A glutamate stood out beside the valines and isoleucines of the binding site, a charged group on an otherwise largely uncharged stretch of β-strands. The target was a carboxypeptidase regulatory-like domain-containing protein from Planctomycetaceae, and its partner was a 77-residue minibinder. All structures and binding effects described here were predicted by computation; none was measured in a laboratory.

Target sequence: MRVYLGRIILGLLLLAGCSDDRVAVYPTSGTVTFGDGEPVRNGVIEFESIEHGTTATGRINEDGTFTLGTYSADDGAAAGSHRVIAIQVIINDGLVKHHKDHGRAVPPRYASYETSGLTAEVKAADENSIAVQLD

Starting binder sequence: EIEIVNEEYPEQRERVRRIIKLFFPADELEIEIPAYRKDGILIFEAYLRQVKNGEERYYKVYLFVRDELPQLVYRKQ

A model of the two together, with the target as the first chain:
């Protein structure tokens, strides 16, 4: 009985003392476009793992491409099904007035997991290329 | 009327922090994100100290949460 309890305590200490309780992540990139094929630009895309609850986030580039990171930049996302959001980012530094460089407006429903409806599947593979289409 | 709500939105604050890190790459980035509500709108007023290539810069960044939909607006200090 005492030896069994010691083994349990040691196992718990290993789990608690190891910062590597991270979920395995797999390289994930892709594109975000509107229904007509125009790229979404200057935003943020976020994947929330349904199974693990982990969040992978990436900046959407001017050509609509993104690369996801969960624990560090560009390290990827957990395998499995994800809910997806796209958040429009408007940068106003006081020097840029009414410039169209910020891109076409992203419908606000895509910025919340409850309203977005977007999903994606990440495979436990060396590379994932995912096309996300709004509308 | 302004209501200080610094402790009430930890998940949204961490999303705001992630967004800031994506748009302010740096060798060092210090971020403080006080939050308040004004006229029903949740506002994160973030203060940034960015160090990049040995240069130190300060920003004040506003992120508005209207109907749970964040928008990022910032000004260089």
């Amino acid at each position: 009985m005492r030896v069994y309890l010691g083994r349990i305590i040691l196992g718990l200490l290993l789990l608690a003392g190891c910062s590597d309780d991270r979920v395995a992540v797999y390289p994930t990139s892709g594109t975000v476009t509107f229904g007509d094929g125009e790229p979404v630009r200057n935003g943020v895309i976020e994947f929330e793992s349904i199974e693990h609850g982990t969040t992978a986030t990436g900046r959407i580039n001017e050509d609509g491409t993104f690369t996801l990171g969960t624990y560090s930049a560009d390290d990827g996302a957990a395998a499995g099904s994800h809910r997806v959001i796209a958040i429009q980012v408007i940068i106003n530094d006081g020097l840029v007035k009414h410039h169209k460089d910020h891109g076409r407006a992203v419908p606000p429903r895509y910025a919340s997991y409850e309203t977005s409806g977007l999903t994606a599947e990440v495979k436990a593979a060396d590379e994932n290329s995912i096309a996300v289409q709004l509308d | 009327e302004i209501e200080i709500v610094n402790e009430e939105y930890p998940e949204q604050r961490e999303r705001v922090r992630r967004i800031i890190k994506l748009f302010f790459p740096a060798d060092e980035l210090e971020i403080e994100i006080p939050a308040y509500r004004k006229d029903g709108i949740l506002i994160f007023e973030a203060y940034l100290r960015q160090v990049k290539n040995g240069e130190e810069r300060y920003y004040k960044v506003y992120l508005f949460v209207r109907d749970e939909l964040p928008q990022l607006v910032y000004r260089k200090q």

In the starting model, the binder's first helix formed salt bridges from Arg15 and Arg18 to that glutamate, target Glu46, and gathered Ile19, Leu22 and Phe23 around target Val44. Along the binder's last strand, Leu69 met target Pro108, Pro70 met target Ile87, and Tyr74 lay against target Ile91 and Asp93. Each variant carried replacements in the binder and was compared with the best design so far, called the reference.

Leucine 22 to valine, aspartate 39 to lysine and leucine 69 to glutamate were together predicted to be tolerated, without improving on the reference. Binder Leu22 had rested on target Val44, Gly58 and Arg59, whereas binder Asp39 lay in a loop with no steady contact. The variant could not be placed reliably, so its own contacts were unknown.

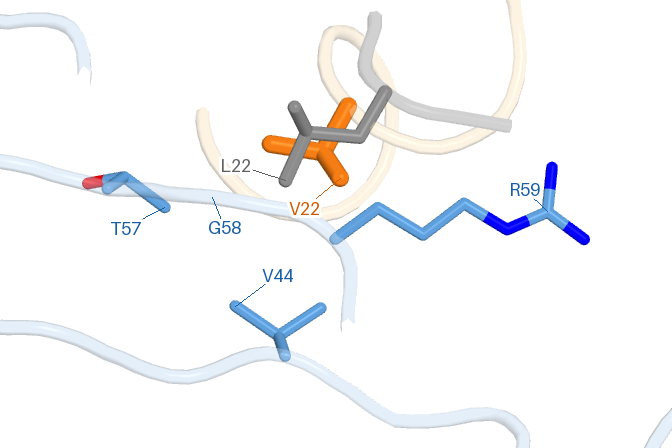
Leucine 22 to valine beside target Val44, Thr57, Gly58 and Arg59, with the old side chain gray, the new one orange and target residues blue. Each close-up shows one of several predicted models, with close polar atoms joined by dashes; the discussion ignores those that don't recur across predictions.

Arginine 18 to tryptophan, leucine 22 to valine and phenylalanine 23 to serine gave a predicted loss. No dependable pose emerged. Plausibly, serine could not cover target Val44, Arg59, Val89 and Ile91 as the phenyl ring had, and tryptophan lacked the charge to pair with target Glu46.

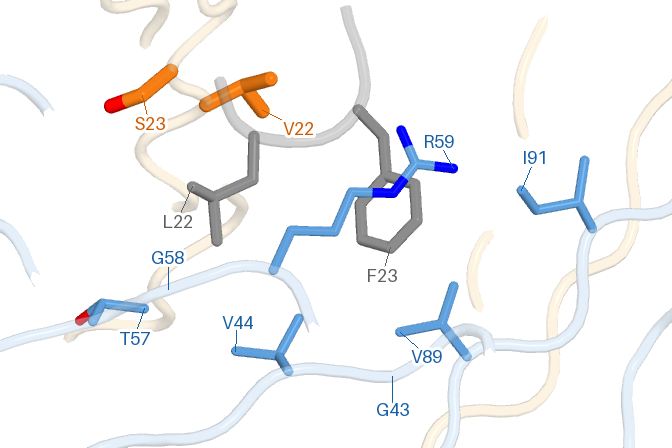
Phenylalanine 23 to serine and leucine 22 to valine, overlaid on the earlier pose near target Val44, Arg59, Val89 and Ile91.

Valine 61 to alanine, aspartate 67 to glutamate and tyrosine 74 to arginine were computed to be neutral, and the reference stayed. Of the replaced residues, only Tyr74 had steadily touched the target. Arginine might have suited nearby target Asp93, but the variant's placement was too uncertain to tell.

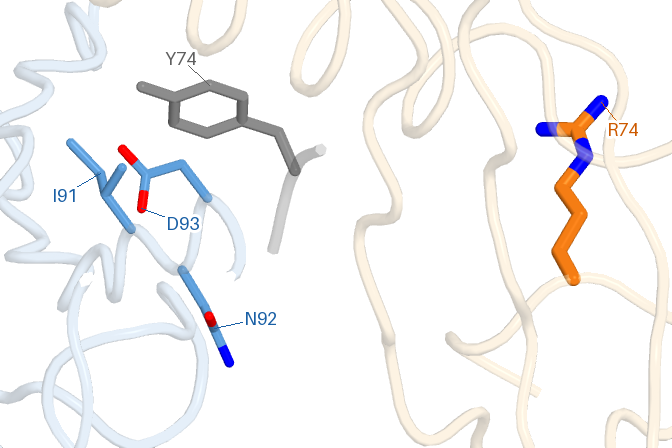
Tyrosine 74 to arginine, overlaid on the earlier pose near target Ile91, Asn92 and Asp93.

Leucine 22 to arginine with arginine 75 to glutamine was predicted to weaken binding. Binder Arg75 had only grazed target Asn92 through Gly94. The new pose was uncertain, but exchanging a packed leucine for a positive charge near target Arg59 offered a possible explanation.

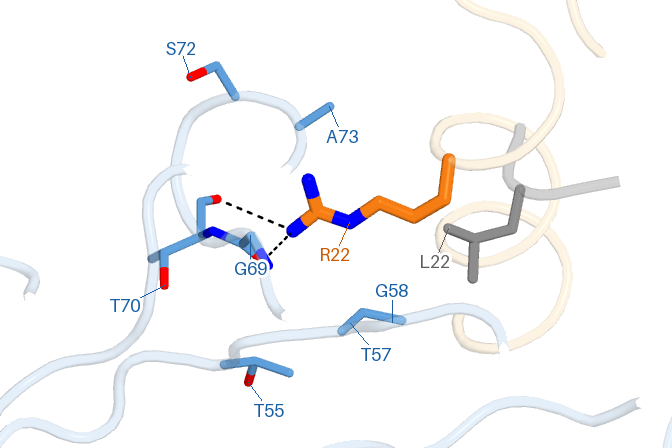
Leucine 22 to arginine, shown with target Thr55, Thr57 and Gly58.

The pairing of isoleucine 19 to threonine and tyrosine 74 to threonine was computed to be unfavorable. The old side chains had covered target Val44 and Ile91, respectively. Smaller, polar threonines probably buried less of that hydrophobic surface, although no reliable pose confirmed this.

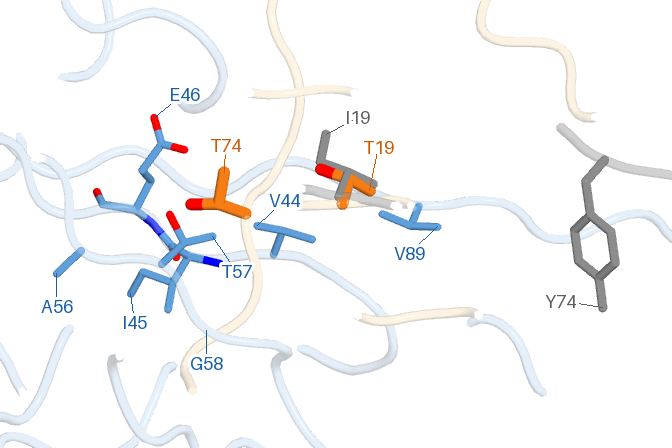
Tyrosine 74 to threonine and isoleucine 19 to threonine, overlaid on the earlier pose with target Val44, Glu46, Thr57 and Val89.

Proline 70 to tyrosine, made alone, was predicted to strengthen binding and became the reference. Tyrosine kept the contact with target Ile87, and its backbone hydrogen-bonded to target Gln88 and Ile90. Binder Leu72 gained a backbone bond to target Asn92, while binder Leu69 moved from target Pro108 to Gln88. Proline lacks an amide hydrogen, so its removal probably let the binder's strand pair more fully with the target's.

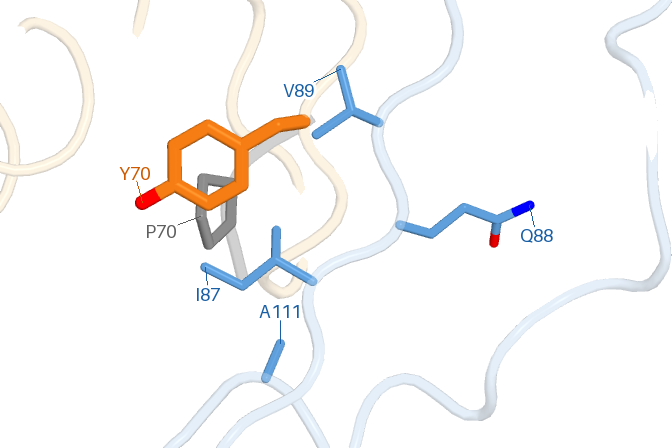
Proline 70 to tyrosine beside target Ile87, Gln88, Val89 and Ala111.

Arginine 18 to asparagine, aspartate 67 to arginine and valine 73 to lysine were predicted to diminish binding. The lysine reached target Asn92, and the new arginine merely brushed target Pro108. Meanwhile, binder positions 15 and 18 lost their salt bridges to target Glu46, and binder Ile19 left target Val44, suggesting a loosened helix.

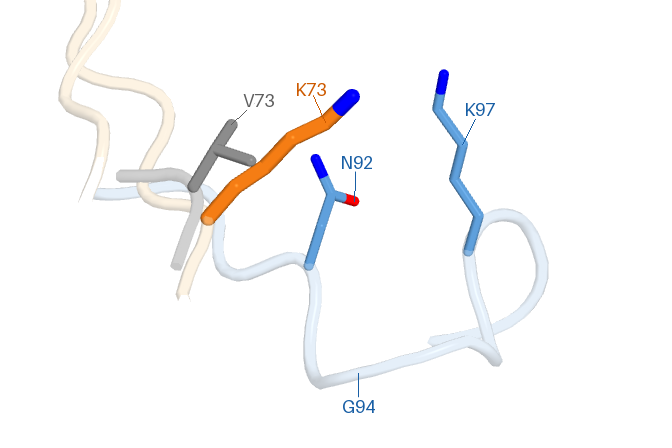
Valine 73 to lysine near target Asn92, Gly94 and Lys97.

Tyrosine 70 to leucine with glutamine 71 to histidine brought a predicted gain, and both entered the reference. Leucine preserved the packing on target Ile87 and the backbone bond to target Ile90, though not the one to Gln88. Histidine settled against target Ile90, which glutamine had scarcely reached. That added packing may have helped, but the two replacements could not be credited separately.

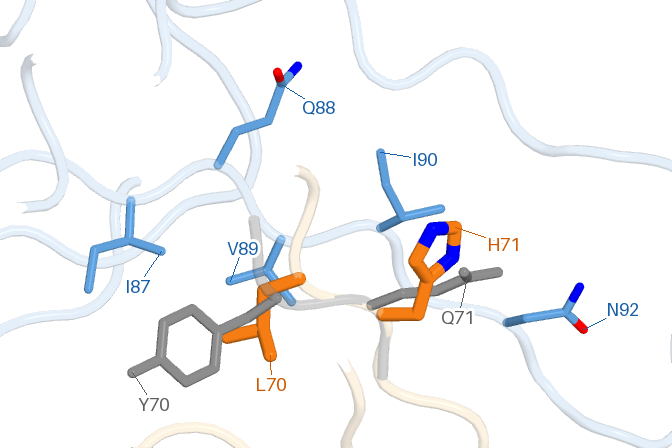
Tyrosine 70 to leucine and glutamine 71 to histidine along target Ile87, Gln88, Val89, Ile90 and Asn92.

Glutamine 12 to asparagine and lysine 76 to glutamate were predicted to be tolerated, leaving the reference unchanged. Neither binder position, one in the helix and one near the chain's end, held a steady target contact before or after.

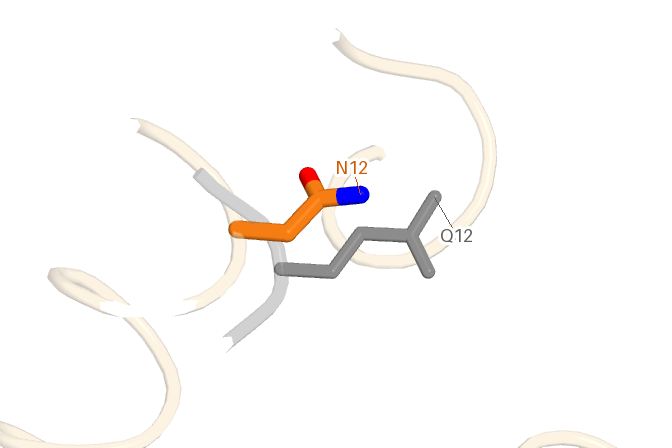
Glutamine 12 to asparagine, with no target residue close enough to draw.

Histidine 71 to phenylalanine was computed to be unfavorable. Both rings lay against target Ile90, so the contacts did not explain the difference. Greater hydrophobicity alone was evidently no advantage here.

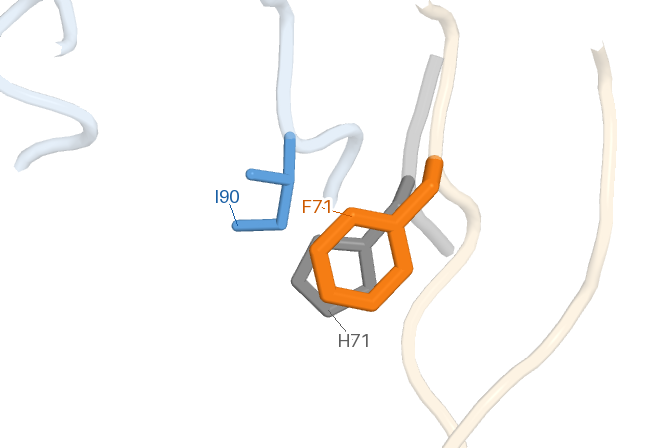
Histidine 71 to phenylalanine beside target Ile90.

Leucine 69 to phenylalanine, histidine 71 to tyrosine and leucine 72 to tryptophan were predicted to be severely damaging. Phenylalanine still met target Ile90, but tyrosine hardly did. Tryptophan leaned on target Ile91 without keeping leucine's backbone bonds to target Ile90 and Asn92, and binder Tyr74 lost its bond to target Gly94. The combined bulk seemed to pry the paired strands apart.

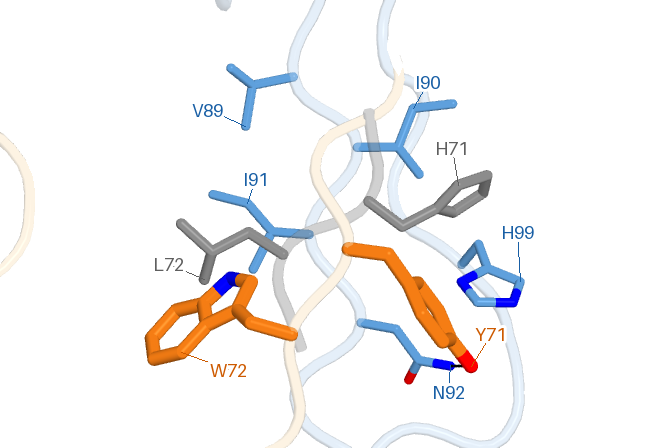
Leucine 72 to tryptophan and histidine 71 to tyrosine near target Val89, Ile90, Ile91 and Asn92.

Phenylalanine 23 to isoleucine with tyrosine 74 to alanine produced a large predicted loss. Binder Phe23 had spanned target Val44, Arg59, Val89 and Ile91, and binder Tyr74 had covered target Ile91 through Asp93. The variant had no trustworthy pose, but removing both rings likely stripped away much of the packing around target Ile91.

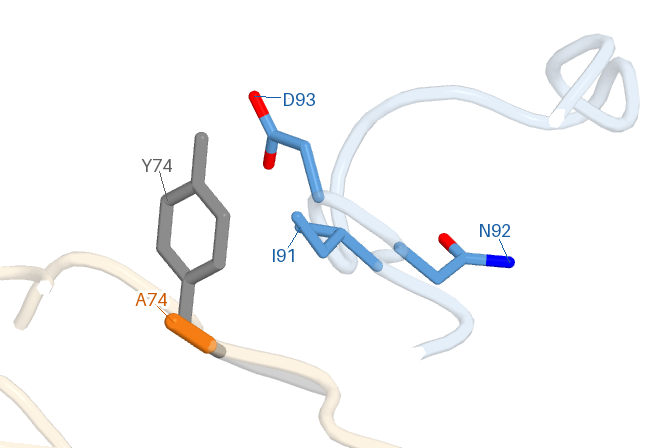
Tyrosine 74 to alanine, overlaid on the earlier pose near target Ile91, Asn92 and Asp93.

Isoleucine 19 to tyrosine, arginine 75 to leucine and lysine 76 to glutamate were predicted to boost binding, and all were carried into the reference. Where isoleucine had touched only target Val44, tyrosine also reached Glu46, Thr57 and Ile87, and hydrogen-bonded to Glu46. Leucine nestled against target Gly94 and Leu95, and binder Leu72 gained contact with target Ile91. The new glutamate made no steady contact and had appeared in a neutral variant, so the other replacements were the likelier contributors.

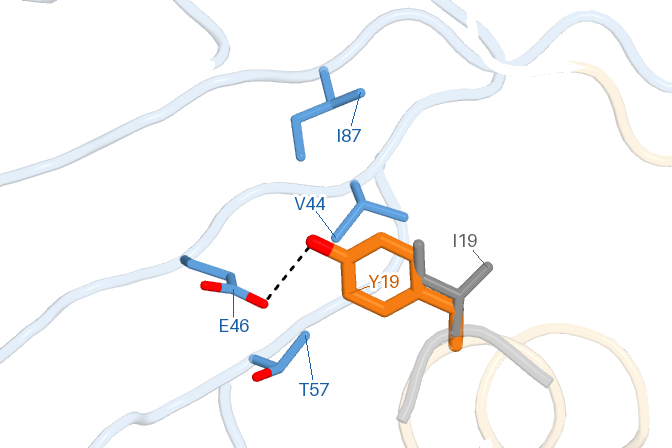
Isoleucine 19 to tyrosine among target Val44, Glu46, Thr57 and Ile87.

Arginine 17 to glutamate, tyrosine 19 to leucine and histidine 71 to isoleucine were computed to be strongly unfavorable. Leucine retained only target Val44 and had no hydroxyl for target Glu46, while isoleucine nearly lost touch with target Ile90. Binder position 17 stayed off the interface, which pointed toward the thinner contacts at 19 and 71.

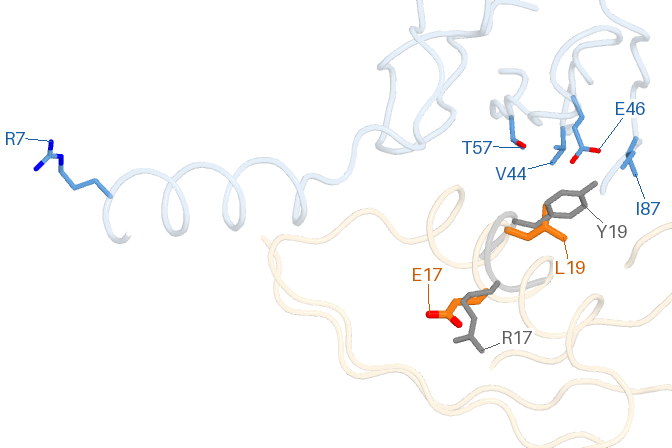
Tyrosine 19 to leucine and arginine 17 to glutamate, shown with target Val44, Glu46, Thr57 and Ile87.

Arginine 17 to lysine with leucine 70 to alanine was predicted to weaken binding greatly. Alanine only skimmed target Ile87, its backbone bond to target Ile90 was gone, and the binder shifted, shedding packing on target Ile90, Ile91 and Pro108. Since position 17 again made no steady contact, binder Leu70 appeared to have anchored the strand.

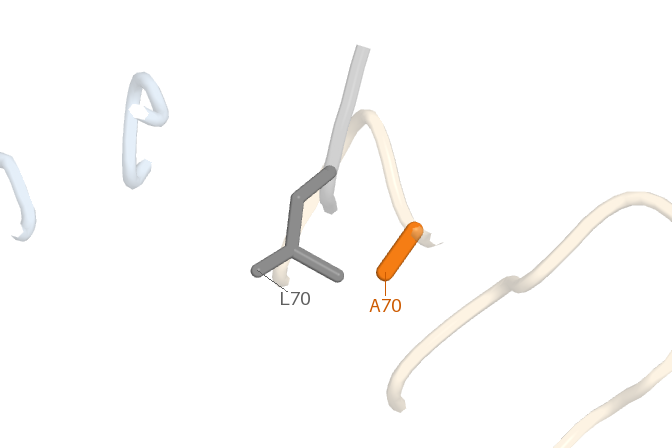
Leucine 70 to alanine, with the old binder overlaid on the new pose and no target residue close enough to draw.

Glutamate 14 to aspartate and leucine 70 to tyrosine led to a predicted loss. Binder position 14 had no steady contact in either form. Tyrosine touched target Val89 as well as Ile87, but binder Leu69 came away from target Ile90. As in the earlier exchange at position 70, leucine seemed the better fit, though neither comparison isolated it.

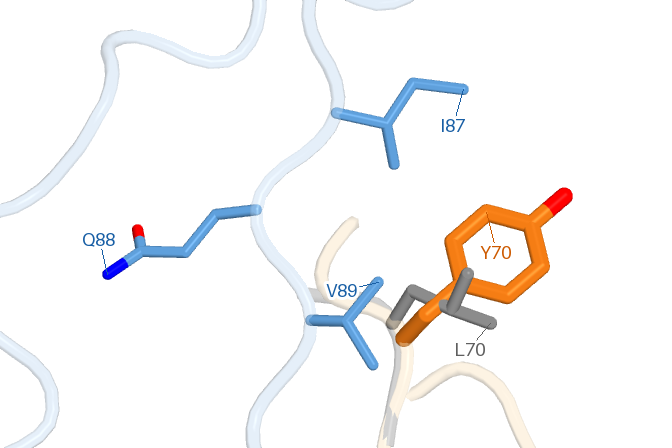
Leucine 70 to tyrosine beside target Ile87, Gln88 and Val89.

The best design overall carried isoleucine 19 to tyrosine, proline 70 to leucine, glutamine 71 to histidine, arginine 75 to leucine and lysine 76 to glutamate. It was computed to be far more favorable than the start, with a confidently modelled interface.

Final binder sequence: EIEIVNEEYPEQRERVRRYIKLFFPADELEIEIPAYRKDGILIFEAYLRQVKNGEERYYKVYLFVRDELLHLVYLEQ

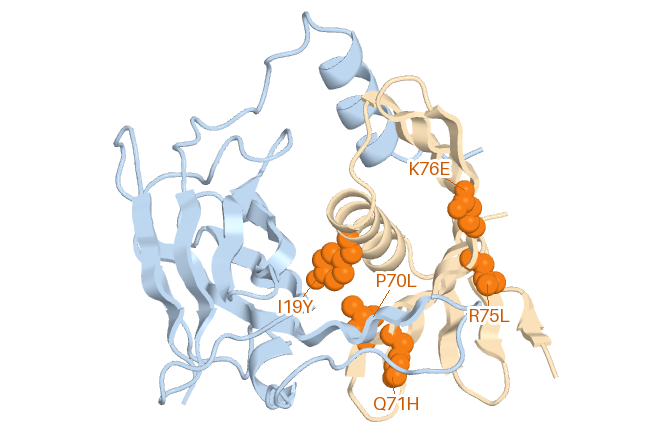
The final complex, with the target pale blue, the binder pale orange and side chains that differ from the start as orange spheres.

Against this target, the predictions favored a binder strand that paired backbone to backbone with target Ile90, Asn92 and Gly94 through positions 70, 72 and 74. Binder position 70 did best with a free amide and a medium-sized hydrophobic side chain for target Ile87. Histidine at 71, leucines at 69, 72 and 75, and tyrosine at 74 completed the preferred strand. On the binder's helix, the predictions favored Leu22 and an aromatic Phe23 over target Val44 and Arg59, with Arg18 and Tyr19 offering a charge and a hydroxyl to target Glu46.

They disfavored proline at binder position 70 and phenylalanine at 71. On the less direct evidence of combined replacements, they also argued against alanine at 70, crowding the strand with large rings, shrinking the side chains at 19, 23 and 74, placing arginine at 22, and giving up the salt bridge to target Glu46.